# Mutating a minibinder against ribonuclease VapC

The target is bacterial ribonuclease VapC: MTVLADTSVWIDHWQRGNPRLAQLLEGSAVVIHPFVLGEIALGHVTARAEVLADLATLESPRVAEHDEVLALIERRRLWGRGIGWVDAHLLASALLDRIRLWTLDARLARVARELGAAA

The starting minibinder is: NSESTIKANFLLDRLLILLQQARKEAGKDEEKFEKLSEKIYEALKEFREIIENGDFDEEQYEFLFSSYERAKKFFEELLEEVKEARKR

This is the structural model for those sequences.
């Protein structure tokens, strides 16, 4: 099962260790969304150049078009749920590629479960 | 502590990602595979050193060391597969 791990999963892993993420990496089952890579690039990351270069070699899902994400928000009533624009993009990409979104944010995780896209 | 944990997890990720790349290049691009192998060898050394010298609790140590052992075994098996393929 291929998993799209969001920024919260990566940060937690670096700070505390995450055996599930490590196991998925061992099995080549982790993809990285370009917008997640962008959020990591804006953050404070030890050994920044090396981390970004490593992550950039992972496979990426399709990025939904702007209007596709807007349509998803309207169709599935995602507004007012406490999720952001990047979160909506991650959900859209997970649905397009039929992969599972993994997040430590409870609100995004709930939405992902409702859409059948939760890891 | 937190600095050792962060460094160890970065090195673990780097190691696993490099192994994924090496698996893709094995038997295809010998020059890329050799460069990746050198990086993997260095990452294994650094990872082992962090594990041995870091201040980890028992649970963290067991996780990191078992991950090191699996990665090392996978790398050794990959090298052997490439050696056998070259004998053809």
């Amino acid at each position: 099962m291929t998993v799209l791990a969001d920024t919260s999963v990566w940060i937690d892993h670096w700070q505390r260790g995450n055996p599930r993420l490590a196991q998925l990496l061992e099995g080549s089952a982790v993809v990285i969304h370009p917008f997640v890579l962008g959020e990591i690039a804006l953050g404070h990351v030890t050994a920044r150049a090396e981390v970004l270069a490593d992550l950039a070699t992972l496979e990426s899902p399709r990025v939904a078009e702007h209007d596709e994400v807007l349509a998803l928000i309207e169709r599935r009533r995602l507004w007012g749920r406490g999720i952001g624009w990047v979160d909506a993009h991650l959900l859209a990409s997970a649905l397009l590629d039929r992969i599972r979104l993994w997040t430590l944010d409870a609100r995004l995780a709930r939405v992902a479960r409702e859409l059948g896209a939760a890891a | 502590n937190s600095e050792s944990t962060i460094k160890a997890n970065f090195l673990l990720d780097r190691l696993l990602i490099l192994l994924q790349q090496a698996r893709k290049e094995a038997g295809k691009d010998e020059e890329k595979f050799e460069k990746l192998s050198e990086k993997i060898y260095e990452a294994l050394k650094e990872f082992r050193e962090i594990i041995e010298n870091g201040d980890f609790d028992e649970e963290q140590y067991e996780f990191l060391f078992s991950s090191y052992e699996r990665a090392k075994k996978f790398f050794e098996e990959l090298l052997e597969e490439v050696k056998e393929a070259r004998k053809r």

Every structure and outcome here is a computed prediction, and none comes from measurement.

## Trial 1

What does mutating binder glutamine 20 to isoleucine do to target engagement?

It probably weakens engagement. Gln20, on binder helix 1, hydrogen-bonds to the backbone of target Leu25 and rests against Ser28. Isoleucine touches Leu25, but its side chain cannot hydrogen-bond, which may explain the loss despite added contacts elsewhere. The starting design remains the current lead.

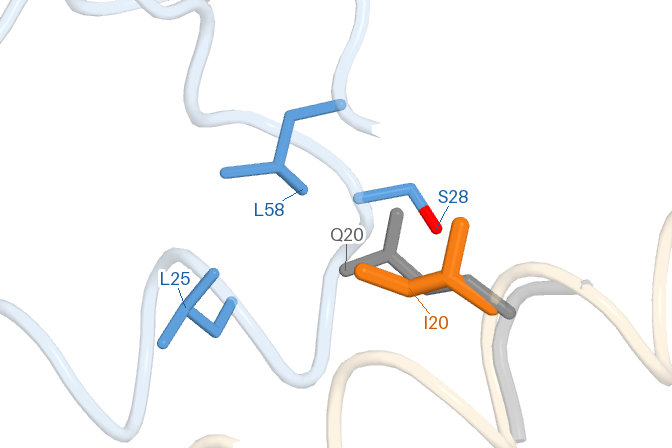
Binder glutamine 20 (old side chain, gray) to isoleucine (new, orange), with target Leu25, Ser28 and Leu58 in blue. Throughout, dashed lines are the polar contacts of just the one model drawn; a bond that most other predictions lack is treated as absent in the text.

## Trial 2

Should binder phenylalanine 63 to tyrosine be considered a gain-of-binding mutation?

No, it is predicted to bind less well. From helix 3, Phe63 lies against target Pro19 and Ala22, while tyrosine keeps only Pro19. The added hydroxyl may suit this nonpolar patch poorly. Elsewhere, binder Gln20 gains a hydrogen bond to the target's Glu26 backbone, and binder Lys24 loses its salt bridge to target Glu59.

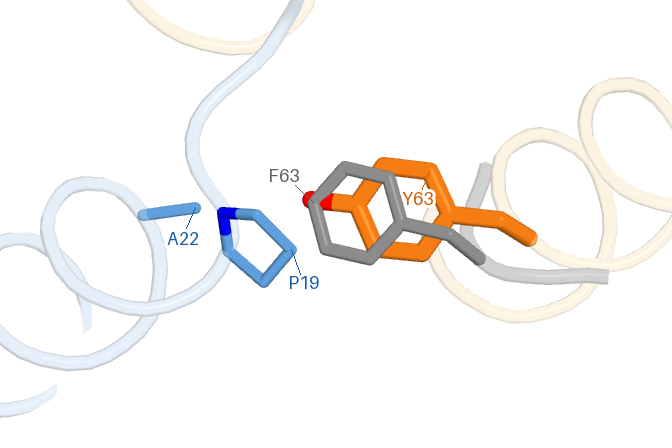
Binder phenylalanine 63 to tyrosine, beside target Pro19 and Ala22.

## Trial 3

Will arginine 14 to histidine and arginine 23 to lysine let the binder engage the target more strongly?

No, it is expected to engage about as strongly. Binder His14 still lies against target Asp54 and replaces the salt bridge with a hydrogen bond, apparently an adequate substitute. Binder Arg23 only grazes target Glu26 and Ser28, so little is lost when lysine makes no lasting contact. Neither mutation is kept.

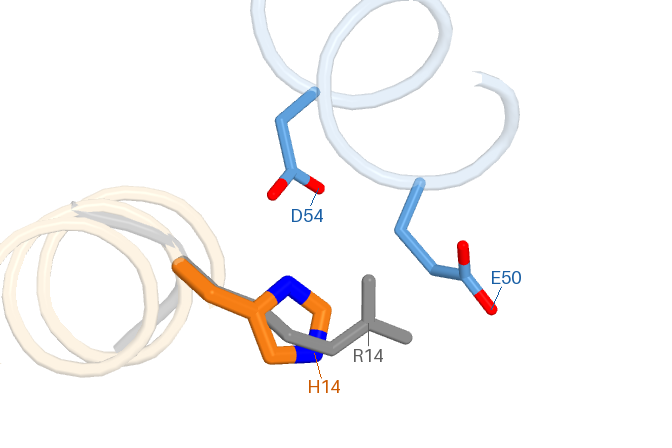
Binder arginine 14 to histidine, with target Glu50 and Asp54.

## Trial 4

How does engagement respond to mutating binder leucine 12 to isoleucine and serine 67 to aspartate?

It probably becomes much weaker. Binder Leu12 (helix 1) skims target Ala22, and binder Ser67 (helix 3) skims target Glu26. The variant cannot be placed reliably on the target. Aspartate might repel Glu26, or the beta-branched isoleucine might fit the helix poorly, but the effects cannot be separated.

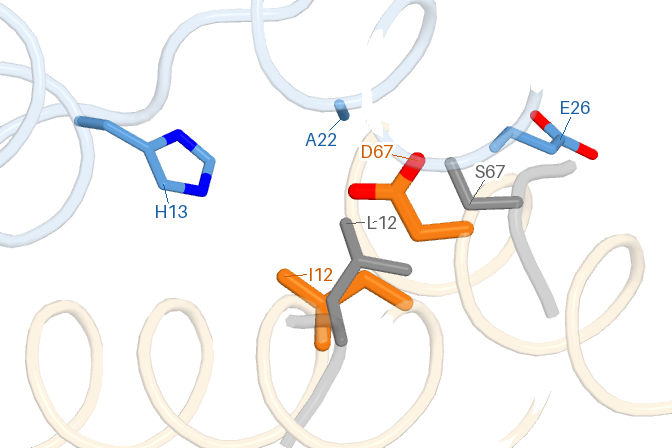
Binder leucine 12 to isoleucine and serine 67 to aspartate, with target His13, Ala22 and Glu26.

## Trial 5

Does binder isoleucine 17 to glutamate count as a gain-of-binding mutation?

No, predicted binding falls sharply. Ile17, on helix 1, sits against target Asp54 and Leu58, and with glutamate no dependable complex emerges. A negative charge would plausibly be unwelcome between an acid and a hydrophobic side chain.

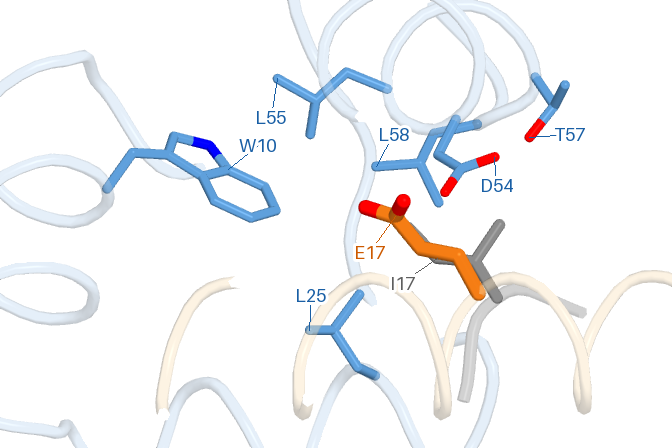
Binder isoleucine 17 to glutamate, with target residues including Asp54, Leu55 and Leu58.

## Trial 6

Will leucine 12 to phenylalanine and arginine 70 to glutamine give the binder a stronger hold?

No, the modelled hold is far weaker. Binder Arg70, on helix 3, forms a salt bridge with target Glu26 that neutral glutamine cannot make, while phenylalanine adds bulk near target Ala22. The variant's position on the target is uncertain, and either mutation could be responsible.

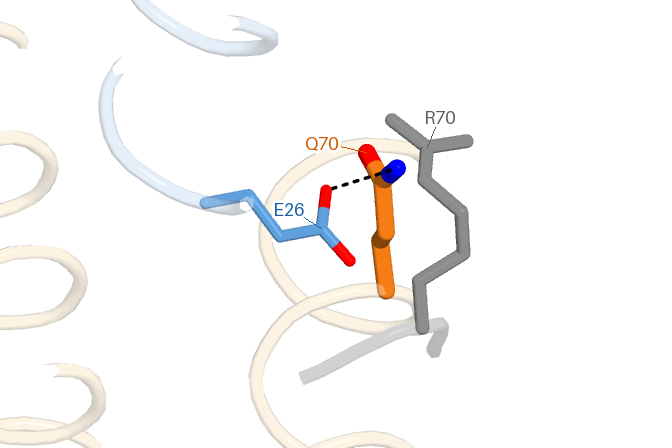
Binder arginine 70 to glutamine, beside target Glu26.

## Trial 7

What is the consequence of binder isoleucine 17 to tyrosine for target engagement?

Engagement is probably much weaker. Isoleucine's fit against target Asp54 and Leu58 gives way to a complex with no trustworthy geometry. Taken with the glutamate result, this suggests a site suited to a compact hydrophobic group, with little room for a large ring.

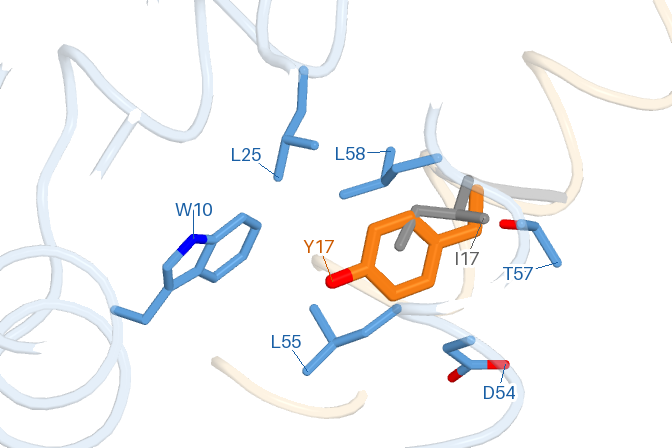
Binder isoleucine 17 to tyrosine, with target residues including Leu25, Asp54 and Leu58.

## Trial 8

Should a binder carrying threonine 5 to tryptophan and arginine 23 to histidine be considered a gain-of-binding variant?

No, a large loss of binding is predicted. Thr5, early in helix 1, touches target Arg16, and the variant finds no convincing placement. The bulky indole may crowd that edge of the site, although a cost from binder His23 cannot be excluded.

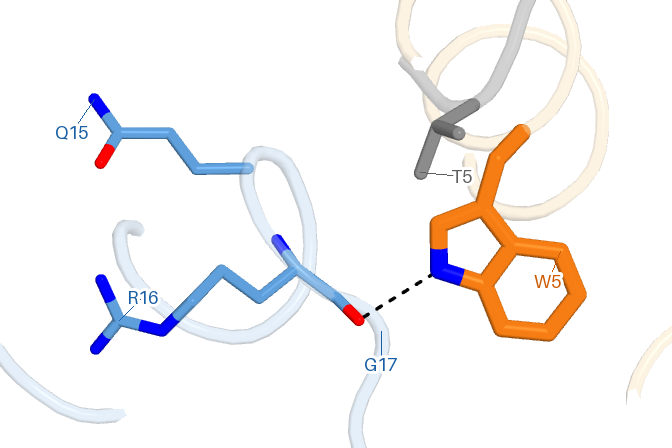
Binder threonine 5 to tryptophan, with target Gln15, Arg16 and Gly17.

## Trial 9

Will glutamine 20 to arginine and glutamine 21 to isoleucine let the binder engage more strongly?

No, it is expected to engage less strongly. Binder Arg20 touches target Ser28 and Leu58 and hydrogen-bonds to Thr57, but gives up the bond to the Leu25 backbone. Binder Ile21 touches Thr57 as glutamine does. Binder Asp13 gains contact with Leu25, while binder Lys24 loses its salt bridge to target Glu59. These mixed changes do not clearly explain the decline.

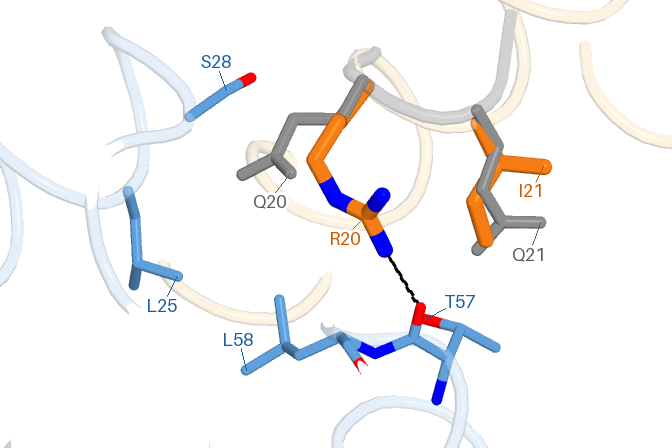
Binder glutamine 20 to arginine and glutamine 21 to isoleucine, with target Leu25, Ser28, Thr57 and Leu58.

## Trial 10

What happens to engagement on mutating binder aspartate 13 to asparagine and phenylalanine 63 to serine?

It probably weakens greatly. Binder Asp13 hydrogen-bonds to target His13 and Trp14, whereas asparagine merely rests against His13. The small Ser63 leaves target Pro19 and Ala22 behind. Binder Thr5 and Asn9 also lose their packing against target Arg16 and His13, respectively. Losses on both helices may add up, and neither mutation is isolated.

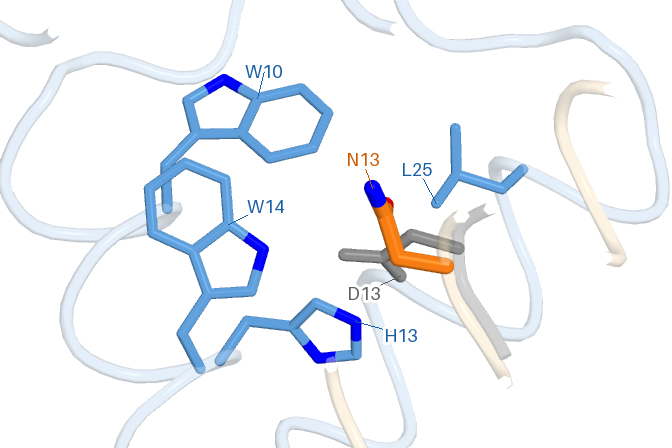
Binder aspartate 13 to asparagine, with target Trp10, His13, Trp14 and Leu25.

## Trial 11

Is binder leucine 12 to phenylalanine, taken alone, a gain-of-binding mutation?

No, computed binding drops steeply. Leu12 hardly reaches target Ala22, yet phenylalanine leaves no reliable complex, so lost contacts are a poor explanation. The ring may disturb how the binder's helices sit. This mutation could account for trial 6 by itself, leaving the importance of binder Arg70 unresolved.

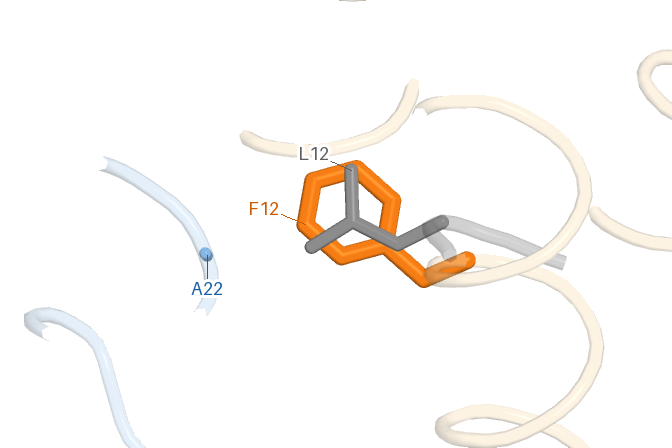
Binder leucine 12 to phenylalanine, beside target Ala22.

## Trial 12

Will isoleucine 17 to glycine and glutamine 21 to methionine strengthen the binder's engagement?

No, predicted engagement is far weaker. In the current lead, Ile17 meets target Asp54 and Leu58, and binder Gln21 meets target Thr57. The variant has no well-defined binding mode. Glycine removes the side chain and tends to destabilize helices, making it a likely cause, though methionine may contribute.

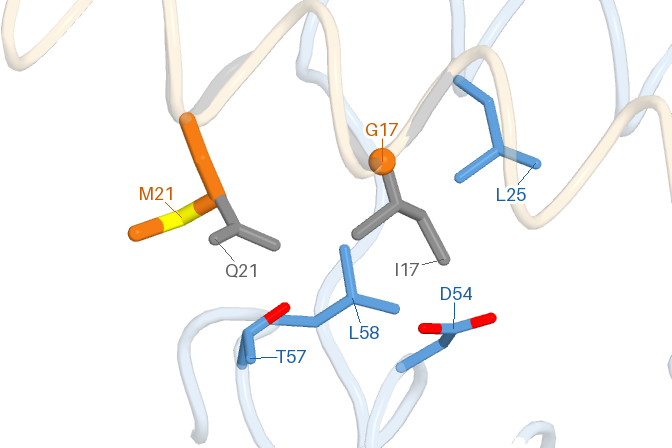
Binder isoleucine 17 to glycine and glutamine 21 to methionine, overlaid on the current lead's pose, with target Leu25, Asp54, Thr57 and Leu58.

## Trial 13

What does binder lysine 24 to asparagine mean for target engagement?

There is probably little change. Lys24, on helix 1, forms a salt bridge with target Glu59, and asparagine makes no persistent contact. Salt bridges at an interface's rim often add little because water competes for both charges. Losing this one is therefore unlikely to explain trials 2 and 9. The current lead stays.

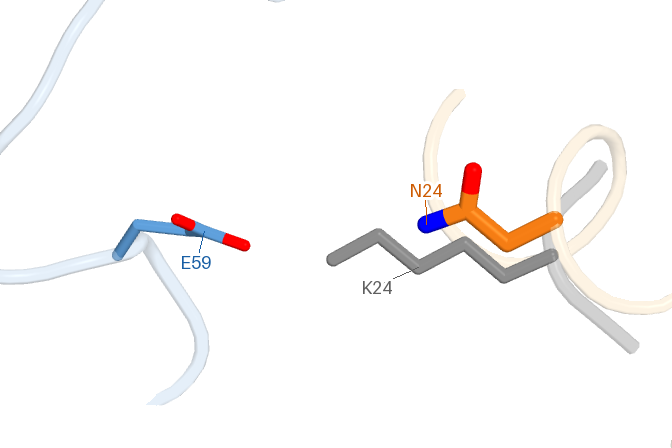
Binder lysine 24 to asparagine, beside target Glu59.

## Trial 14

Should binder aspartate 13 to methionine be considered a gain-of-binding mutation?

Yes, it is predicted to gain binding. Aspartate's hydrogen bonds to target His13 and Trp14 disappear, and methionine nestles among target Trp10, Trp14, Val51 and Leu55. A flexible nonpolar chain likely fills this hydrophobic pocket while avoiding the cost of burying a charge. The backbone of binder Asn9 gains a hydrogen bond to target His13, and binder Thr5 loses contact with target Arg16. This variant becomes the current lead.

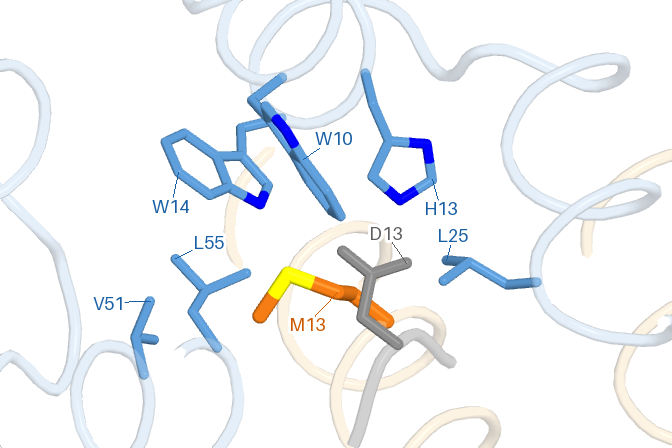
Binder aspartate 13 to methionine, with target Trp10, His13, Trp14, Leu25, Val51 and Leu55.

## Trial 15

Will lysine 24 to leucine let the binder engage the target more strongly?

No, modelled engagement is about the same. In the current lead, Lys24 only brushes target Glu59, and leucine finds no stable partner. As with asparagine, the position seems to contribute little. Lysine is retained.

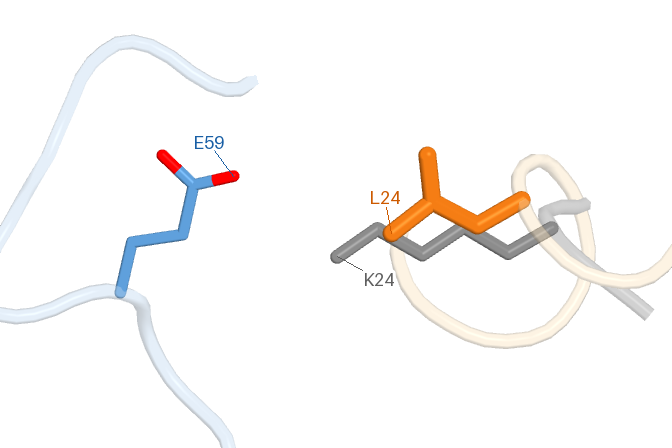
Binder lysine 24 to leucine, beside target Glu59.

## Trial 16

How does engagement change on mutating binder phenylalanine 10 to isoleucine and phenylalanine 74 to glutamine?

It probably grows stronger. On helix 1, Ile10 keeps phenylalanine's contacts with target Trp14, Thr46 and Val51, dropping Val45. On helix 3, Gln74 lightly touches target Glu26, where Phe74 has no consistent target contact. Isoleucine may fit better beside binder Met13, but the contacts do not settle the reason, and neither mutation can take sole credit. Both join Met13 in the current lead.

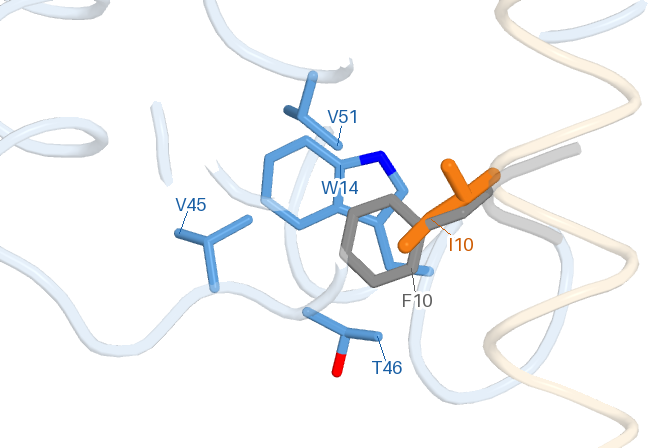
Binder phenylalanine 10 to isoleucine, with target Trp14, Val45, Thr46 and Val51.

## Trial 17

Do binder leucine 16 to isoleucine and isoleucine 17 to valine make a gain-of-binding variant?

No, binding is expected to decline. Ile16 keeps leucine's contacts with target Ala22, Leu25 and Glu26. The shorter Val17 keeps target Asp54 but trades Leu58 for Thr57. Among other shifts, binder Gln20 exchanges target Ser28 for the Leu25 backbone, and binder Phe63 loses target Gly17. Poorer hydrophobic packing at Leu58 is a plausible cause, although valine is not tested alone.

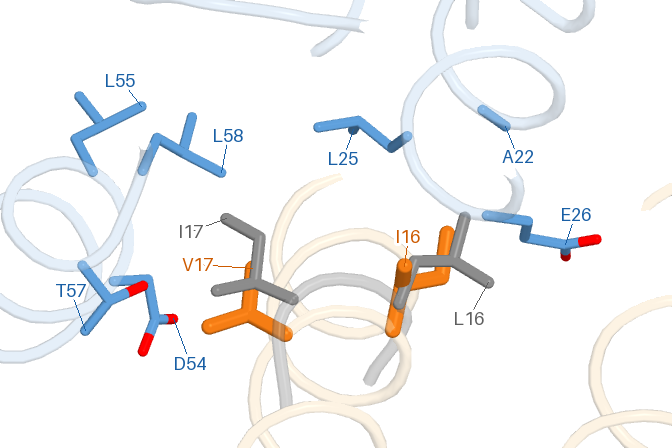
Binder leucine 16 to isoleucine and isoleucine 17 to valine, with target residues including Ala22, Leu25, Asp54 and Leu58.

## Trial 18

Will arginine 23 to lysine give the binder a stronger hold?

No, the predicted hold is about as strong. In the current lead, Arg23 hydrogen-bonds to target Ser28 and the Glu26 backbone, while lysine only skims Glu26. Those bonds apparently add little, perhaps because water readily replaces them. Arginine stays.

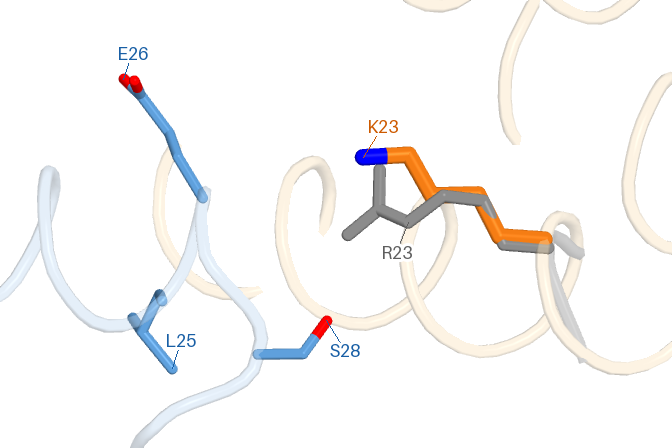
Binder arginine 23 to lysine, with target Leu25, Glu26 and Ser28.

## Trial 19

What follows for engagement from mutating binder alanine 8 to glycine and arginine 23 to lysine?

It probably stays about the same. Neither alanine nor glycine at position 8 holds a target contact, and helix 1 seems to tolerate the flexibility. Lysine again gives up the hydrogen bonds to target Glu26 and Ser28. Neither mutation is carried forward.

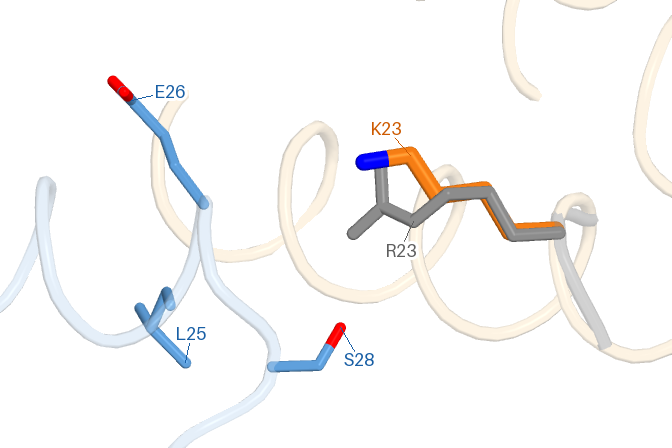
Binder arginine 23 to lysine in this variant, with target Leu25, Glu26 and Ser28.

## What the predictions favor

The best design comes from trial 16 and combines aspartate 13 to methionine, phenylalanine 10 to isoleucine and phenylalanine 74 to glutamine. Its predicted binding is far better than that of the starting design.

Its sequence is: NSESTIKANILLMRLLILLQQARKEAGKDEEKFEKLSEKIYEALKEFREIIENGDFDEEQYEFLFSSYERAKKQFEELLEEVKEARKR

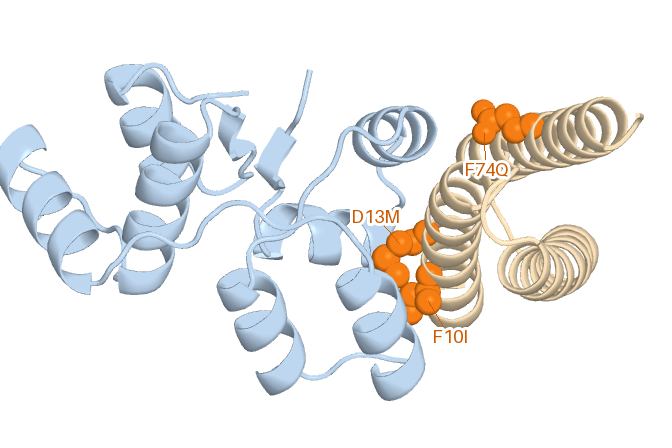
The whole final complex, with the target pale blue, the binder pale orange and side chains that differ from the start as orange spheres.

The predictions favor a hydrophobic face on binder helix 1. The clearest gain is a flexible nonpolar Met13 among target Trp10, Trp14, Val51 and Leu55. Around it, binder Ile10 covers target Trp14, Thr46 and Val51, binder Leu16 meets target Ala22 and Leu25, and binder Ile17 reaches target Leu58. Polar residues flank this face: binder Asn9 hydrogen-bonds to the target backbone at His13 and Trp14, and glutamine is the favored residue among those tried at binder position 20.

On helix 3, the favored design keeps the nonpolar ring of Phe63 against target Pro19 and Ala22. Binder Arg70 pairs with target Glu26, with binder Gln74 nearby, though neither is tested alone.

The predictions disfavor an acid or a large ring at binder position 17, phenylalanine at 12, isoleucine at 20 and tyrosine at 63. Smaller side chains at 17 or 63, tryptophan at 5 and aspartate at 67 also fare poorly, but are seen only in paired mutations. Binder positions 8, 14, 23 and 24 tolerate the substitutions tried, suggesting that close hydrophobic fit matters more to this target than polar contacts at the rim.